# Substitutions in a nanobody directed at glutamate racemase

The target was glutamate racemase from Caldisericota, an enzyme of the family that supplies D-glutamate for bacterial cell walls. The site spanned several helices and adjoining loops, with both hydrophobic and charged side chains.

Target sequence: MANPKPIGIFDSGVGGLSVVRSIRKVLPNENIIYVGDLKHFPYGTKTEEEVKTFAKNITKFLISQGVKLIIVACNTVSSIAMDDLRVLAKPIEVIGMIQSGAEYAVKTTKIKKVGVISTPLTARKHAYKNEIKKLDSSIEVFEVGSQELVNLVEDGVSFNDYACALAREKLEEPLSNGIDTLVLGCTHFPFLYKVVKNVVGEKVEVIDPAEYIAIRTVEYLKEIGENKDSQKTVFYTTYDKDSFKEKLSLFLDIENPEVYEVDI

Starting nanobody sequence: QVQLQESGGGLVQPGGSLRLSCAASGSISSINKMGWYRQTPGNQRELVATINTLFPPKYADSLKGRFTISRENAENTVYLQMNSLKPEDTAIYYCKYLKLTSSDDVAAYWGQGTQVTVSS

Predicted complex (target, then binder):
Amino acid sequence: MANPKPIGIFDSGVGGLSVVRSIRKVLPNENIIYVGDLKHFPYGTKTEEEVKTFAKNITKFLISQGVKLIIVACNTVSSIAMDDLRVLAKPIEVIGMIQSGAEYAVKTTKIKKVGVISTPLTARKHAYKNEIKKLDSSIEVFEVGSQELVNLVEDGVSFNDYACALAREKLEEPLSNGIDTLVLGCTHFPFLYKVVKNVVGEKVEVIDPAEYIAIRTVEYLKEIGENKDSQKTVFYTTYDKDSFKEKLSLFLDIENPEVYEVDI
Amino acid sequence: QVQLQESGGGLVQPGGSLRLSCAASGSISSINKMGWYRQTPGNQRELVATINTLFPPKYADSLKGRFTISRENAENTVYLQMNSLKPEDTAIYYCKYLKLTSSDDVAAYWGQGTQVTVSS
């Protein structure tokens, strides 16, 4: 069954571009509409009610564009607004970053002990713990935040002895409790996959929510159909089109990307 | 912060060659994009070439085949090999560095530029 309607994806920062990359890798023929809300960036400085309003407005825009699926790549929105967005978008399915990571963890763990490593902000919100517990309250969740590991990625480190020692220190509590699954709860941490895997060993499954969103999207499209025509990816930003193009050029290999500025 | 040091500019005759280098130091990211832009008086900076940790090098269409971008030693130094130089290649050449920041954003840095002059 053919379905040429686009997949809608949104975020306020660059995290959503990693989801765009993951989707294009496994579904290269799908049409994509992406919205980056630079006008209100960063969402971390806004109230929850402000973020819910921004997310609803972006969702309304994506609905008006005829999308068949909405992916919320923003961790903040995923933690506070998913119920509101699902009601608003019905019958269009809405998939969240944190909800997808929680689902993957629940499906992956065999002994019901799951670690999560994220930024200090994400860990303080308990977003992954809460979502995992909603799906299976018997799962023990060990969340840790580390700005130092994020900074290693920013400093260009992908693998060395210092990184492994730091990761071992930060992951001590989850590992001492015998986790069998570790969620990479930040867009930086997949770049440290080798470090993390070296530290946790072969018996701990390391999972990336962005990869699972792509897997879940493949499965969902079996129900509603895939695009069989030529692919198109269109970008919308709410502010500073030139700055947005710079962000695109770091994450996506698209020549002359189609970018529009919109007032949402 | 990232600091960029460009070198290798100078005066060359038409048909000659130059090799520019740009060394990046400071808070270098494993996910980055480096590139060269050039500017003539009264005009905007234009893309020459870029090299990205995730993708193959890219070139301005008009310069492809004459210019080659490459990098060395953990991707902290990039080079621009410029062959078959023409007077219209005369410009200030700027190095640019883009990286992912810890705030889930992208930061851009520019070098101070190196002059390339092609004249007989």

All structures and binding outcomes were computed, and none was measured. Numbering is sequential along each chain and follows no antibody scheme. Residues belong to the nanobody unless identified as the target's.

In the starting model, CDR1 lay along target residues E154 to G156, CDR2 met target S249 to D253, and CDR3 reached target V14, H188, E246 and K247. Each design was made from, and compared with, the best sequence so far, called the parent sequence.

## 1. T101V and S102A

The predicted effect of T101V and S102A in CDR3 was stronger binding. V101 lost the backbone hydrogen bond that threonine had made to target H188 and only grazed the surface, while A102 kept a backbone hydrogen bond to target E154. D61 also approached the like-charged target E255. These contacts did not explain the gain. Both substitutions were carried forward.

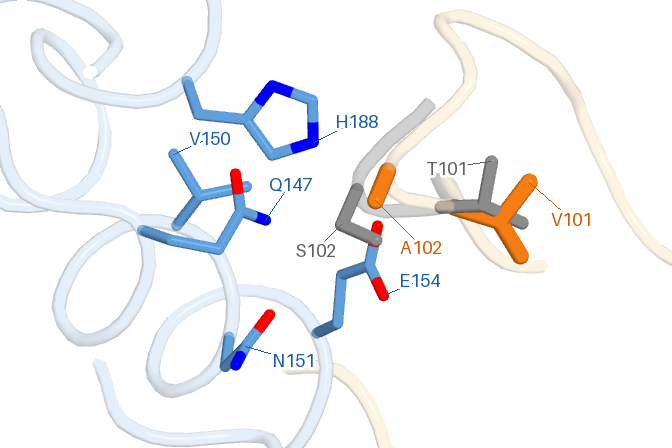
T101V and S102A near target E154 and H188, with old side chains gray, new ones orange and target residues blue. Throughout, dashed lines are the polar contacts of just the one model drawn; some don't hold up in repeat predictions, and the text doesn't count them.

## 2. S30D and K58M

Introducing S30D and K58M was predicted to raise binding. In CDR1, the parent's S30 had hydrogen-bonded to the backbone of target V153 and V157. D30 bonded instead to that of target G156 and S158, and I31 gained a backbone bond to target G156. In CDR2, M58 exchanged a salt bridge with target D253 for packing against target D253 and E255. Elsewhere, A102 lost its bond to target E154, and D61 no longer lay near target E255. A better-seated CDR1 may have helped, although neither substitution was tested alone. Both were retained.

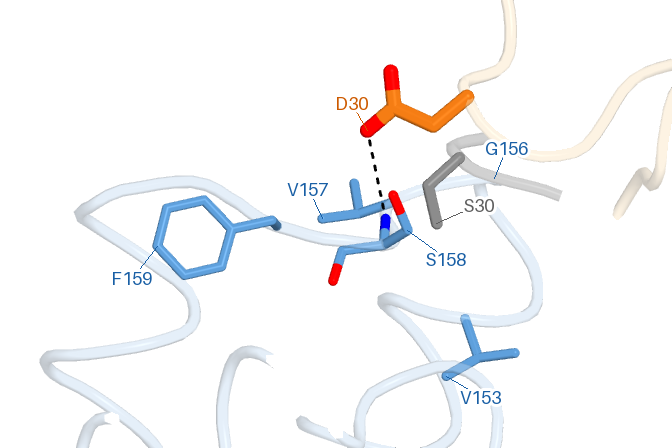
S30D beside target V153, G156, V157 and S158.

## 3. K33A and D104F

Modelled engagement of the target by the K33A/D104F variant waned sharply, and no reliable binding pose emerged. K33 in CDR1 had hydrogen-bonded to target S249 and formed salt bridges with target D253 and E255. D104 in CDR3 had rested against target V14 and F41 and hydrogen-bonded to target H188. Neither new side chain could supply those polar interactions, a plausible cause of the loss. The parent sequence was kept.

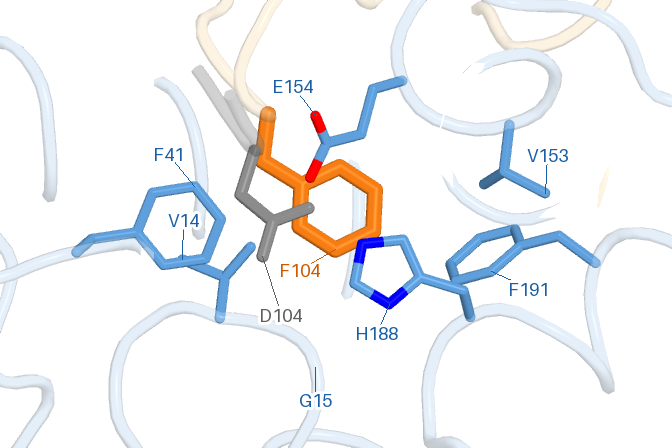
D104F near target V14, F41 and H188.

## 4. T50N and L100F

The expected effect of T50N and L100F was much weaker binding. T50 in CDR2 had only brushed target D253 and E255, whereas L100 in CDR3 had packed against target V153 and F251. A phenyl ring may have been too bulky there, but the variant could not be placed with confidence and T50N may have contributed. Neither substitution was retained.

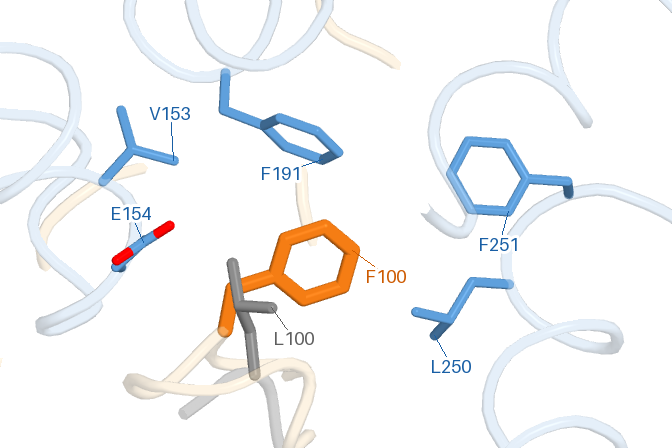
L100F among target V153, F191, L250 and F251.

## 5. D104G and V106F

Introducing D104G and V106F in CDR3 was predicted to lower binding greatly, leaving the pose uncertain. Glycine removed the side chain that had met target V14, F41 and H188, and may have loosened the loop. Phenylalanine may have crowded the space where V106 had fitted against target E246, K247 and L250. The design was set aside.

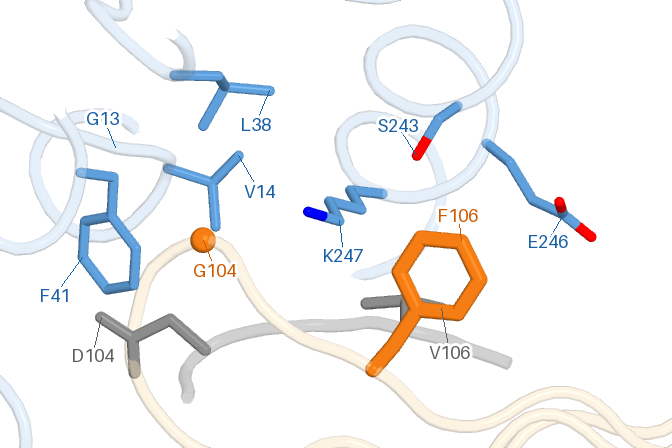
D104G and V106F with target V14, F41, E246 and K247.

## 6. N52Y and V106A

Computed engagement by the N52Y/V106A variant fell steeply, with no dependable model of the complex. N52 in CDR2 had hydrogen-bonded to target D253 and the backbone of target L250, a geometry that the much larger tyrosine was unlikely to reproduce. Alanine at 106 offered less surface to target K247 and L250. The parent sequence stood.

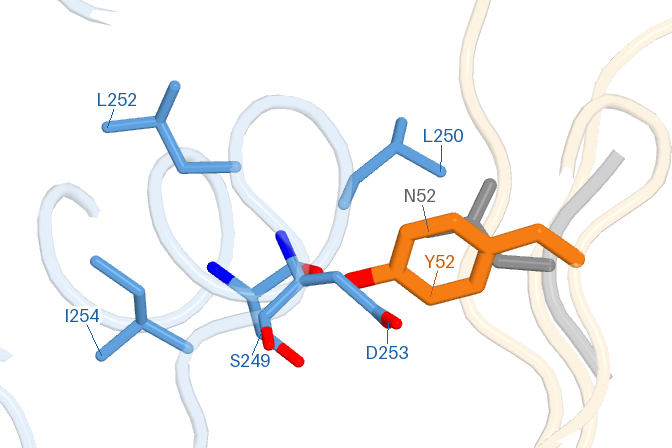
N52Y superimposed on the parent pose, near target S249, L250 and D253.

## 7. L98K and A108K

The predicted effect of L98K and A108K in CDR3 was far weaker binding, with no settled pose. L98 had packed against target E246, S249 and L250, while A108 had scarcely reached target E246. Although lysine can pair with glutamate, placing a charge in the leucine's packed position probably cost more than such pairing could return. Both were discarded.

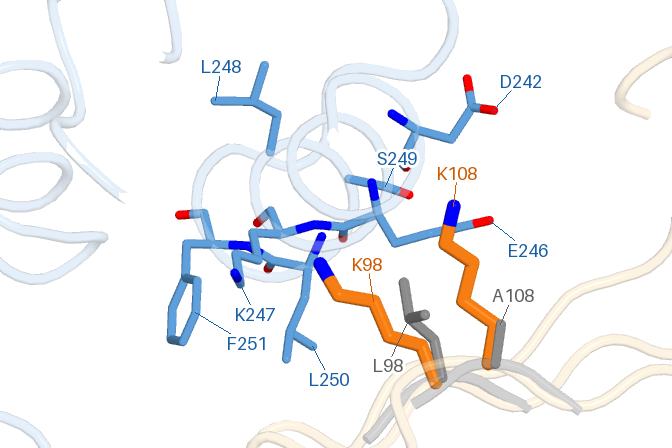
L98K and A108K laid onto the parent pose, beside target E246, S249 and L250.

## 8. D30E and L100I

Introducing D30E and L100I was predicted to reduce binding severely. E30, longer by a methylene group, lost the hydrogen bonds to target G156 and S158 and merely skimmed that loop. I100 still met target F251 but no longer target V153. The salt bridge from D105 to target K247 and the contact of M58 with target E255 also disappeared. Side-chain length or branching thus appeared to matter even when chemical character was conserved. The parent sequence was kept.

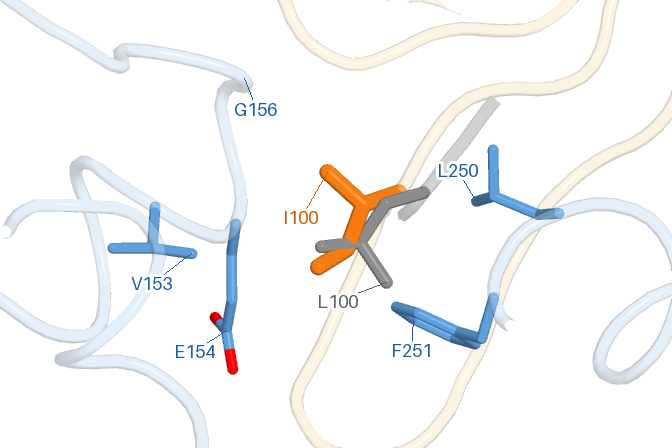
L100I near target V153, L250 and F251.

## 9. K96I and L98H

Predicted engagement by the K96I/L98H variant dropped sharply, and its placement was unresolved. In CDR3, isoleucine could not replace the salt bridge from K96 to target E246, and histidine put a polar ring where leucine had lain against target E246, S249 and L250. Either change could have been responsible, and neither was kept.

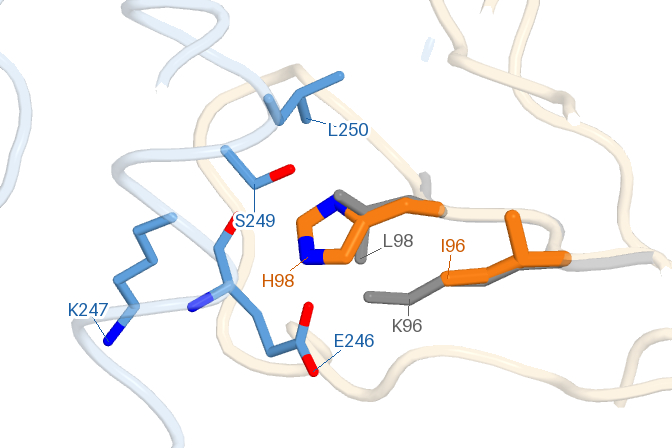
K96I and L98H superimposed on the parent pose, with target E246, S249 and L250.

## 10. M58R and L98V

The computed effect of M58R and L98V was much weaker binding, without a reliable pose. Arginine might have complemented target D253 and E255, against which M58 had packed, and lysine had been accommodated there earlier. This tentatively implicated the shorter V98, which may not have spanned target E246, S249 and L250. The design was not pursued.

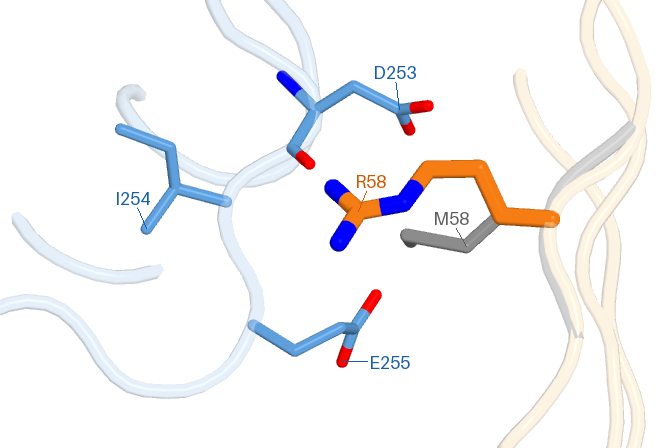
M58R laid onto the parent pose, beside target D253, I254 and E255.

## 11. K33R and F55V

Introducing K33R and F55V was expected to lower binding greatly, and the complex was poorly defined. Arginine preserved the charge of K33, but its broader tip may not have fitted among target S249, D253 and E255. In CDR2, valine lacked the ring that had covered target R21, F251, L252 and D253. The parent sequence remained unchanged.

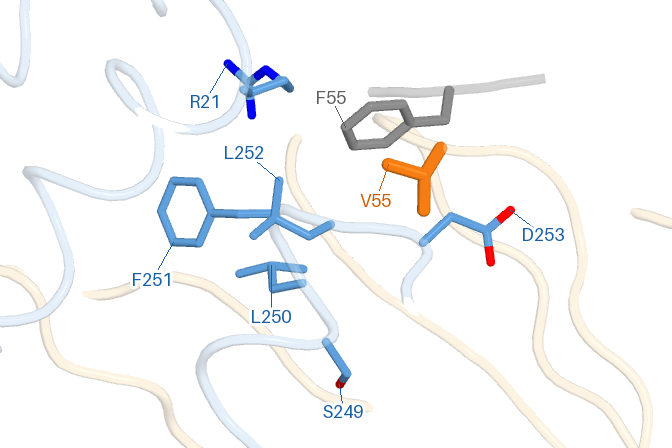
F55V near target R21, F251, L252 and D253.

## 12. V101R and S103R

Modelled engagement by the V101R/S103R variant intensified. In CDR3, R101 made only glancing contact with target E154, as valine had. R103 gave up a backbone hydrogen bond to target E154 and lay loosely beside target F41, P42 and E154. Direct contacts did not account for the gain, although longer-range attraction to the acidic target E154 may have contributed. Both substitutions entered the parent sequence.

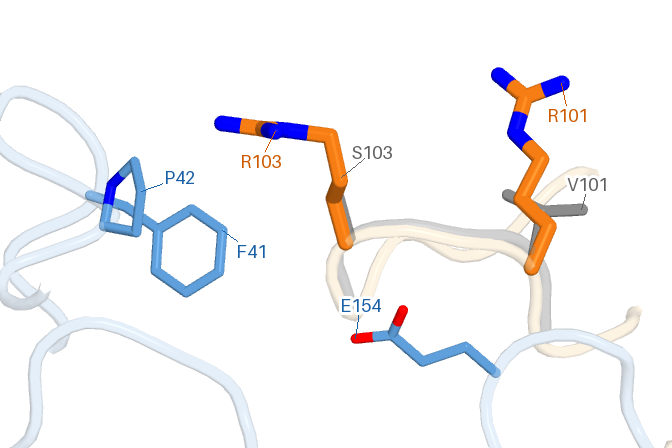
V101R and S103R with target F41, P42 and E154.

## 13. N52H and A108R

The predicted effect of N52H and A108R was far weaker binding. H52 kept the hydrogen bond to the backbone of target L250 but lost its hold on target D253. Contacts from D30 to target S158, L54 to target F251 and F55 to target L252 were also reduced or lost. These losses apparently outweighed a new salt bridge from R108 to target E246 and extra packing by I31 and L100. Neither substitution was retained.

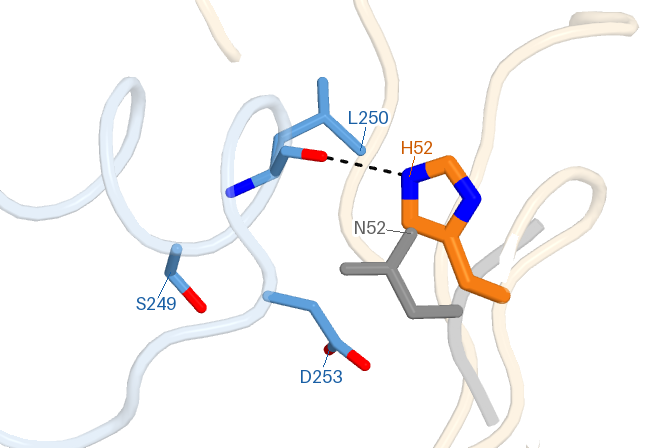
N52H beside target S249, L250 and D253.

## 14. L98V and R103D

Introducing L98V and R103D was predicted to weaken binding greatly, leaving no trustworthy pose. Valine again shortened the side chain facing target E246, S249 and L250, while aspartate at 103 may have repelled target E154. The repeated loss with L98V suggested a need for leucine, without isolating it. The parent sequence stood.

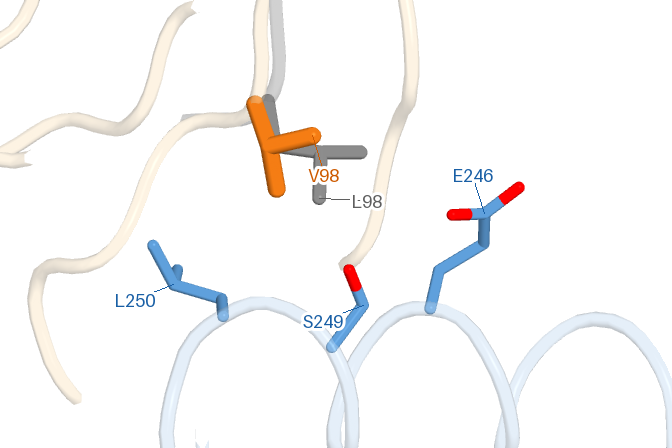
L98V superimposed on the parent pose, near target E246, S249 and L250.

## 15. K33Q and D104E

Computed engagement by the K33Q/D104E variant waned steeply, and its orientation was uncertain. Neutral glutamine could not form the salt bridges of K33 with target D253 and E255. Glutamate kept a negative charge that already lay close to target E154, and its added length may have disturbed the hydrogen bond to target H188. Both were discarded.

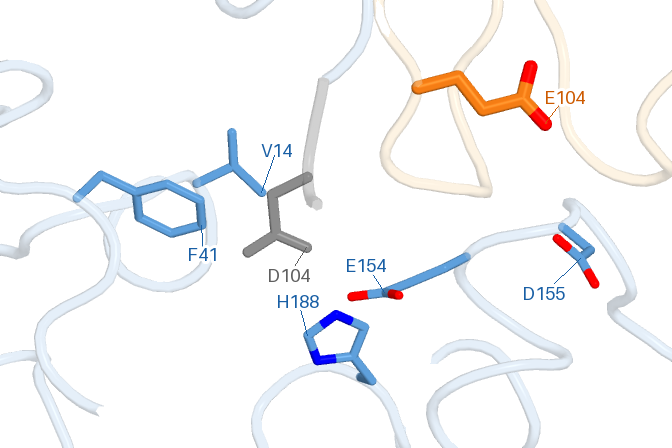
D104E laid onto the parent pose, among target V14, F41, E154 and H188.

## 16. K33T and D104F

The expected effect of K33T and D104F was much weaker binding, again with no reliable placement. Threonine lacked the reach and charge to pair with target D253 and E255. Phenylalanine might have suited target V14 and F41, but its ring could not replace the hydrogen bond to target H188. The design was set aside.

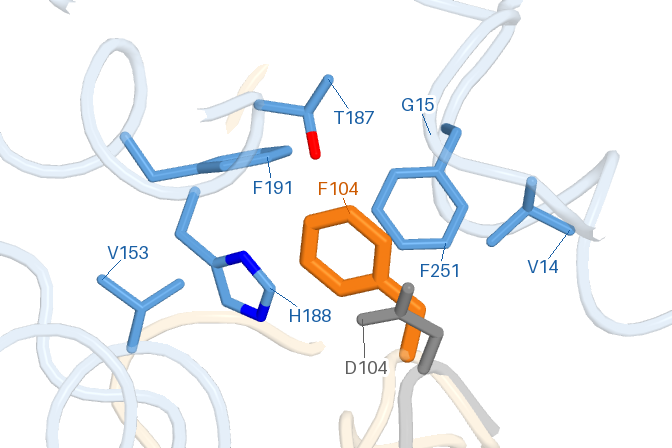
D104F near target V14, H188 and F191.

## 17. L54Q and F55Y

Introducing L54Q and F55Y in CDR2 was predicted to lower binding severely, and no convincing complex formed. Glutamine placed a polar amide where leucine had met target F191 and F251. Tyrosine added a hydroxyl to the ring that had lain against target R21 and F251 to D253. Greater polarity probably suited this largely hydrophobic patch poorly. The parent sequence was kept.

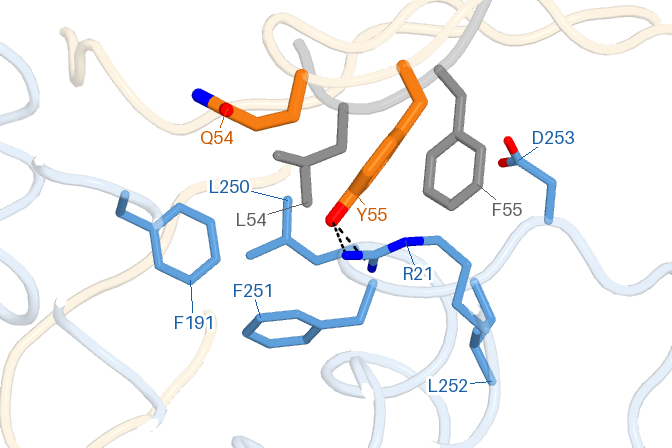
L54Q and F55Y with target R21, F191, F251 and L252.

## Final design and predicted preferences of the target

Design 12 was the best overall and was predicted to bind far better than the starting nanobody. It carried S30D, K58M, T101R (by way of valine), S102A and S103R.

Final sequence: QVQLQESGGGLVQPGGSLRLSCAASGSISDINKMGWYRQTPGNQRELVATINTLFPPMYADSLKGRFTISRENAENTVYLQMNSLKPEDTAIYYCKYLKLRARDDVAAYWGQGTQVTVSS

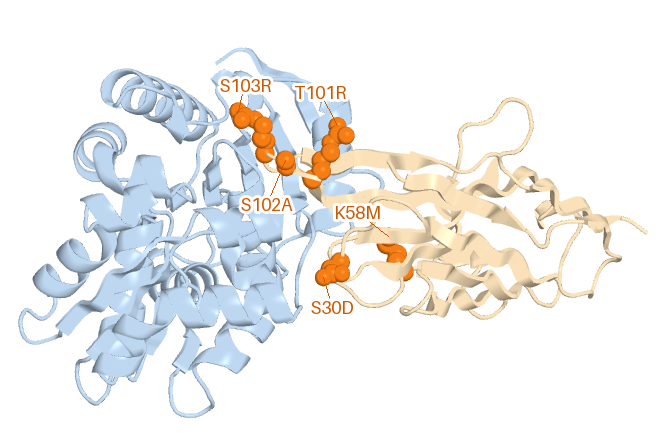
The whole final complex, with the target pale blue, the nanobody pale orange and side chains that differ from the start as orange spheres.

Because substitutions came in pairs, the preferences of individual positions remained inferences. The predictions favored a hydrophobic center, with I31, L54, F55, L98, L100 and V106 covering target V153, F191, L250 and F251. Around it, they favored complementary charges: K33 for target D253 and E255, K96 for target E246, and D105 for target K247. Short polar side chains were preferred for hydrogen bonding, with D30 at target S158, N52 at target L250 and D253, and D104 at target H188. Framework residues Y37 and L47 joined M58 against target E255.

Predicted gains came from positions 30 and 58 and the lightly engaged stretch from 101 to 103, which accepted arginines near target E154. The predictions argued against resizing the central hydrophobic residues or making them polar, replacing K33 or K96, lengthening the aspartates at 30 and 104, and trading established contacts for a peripheral salt bridge.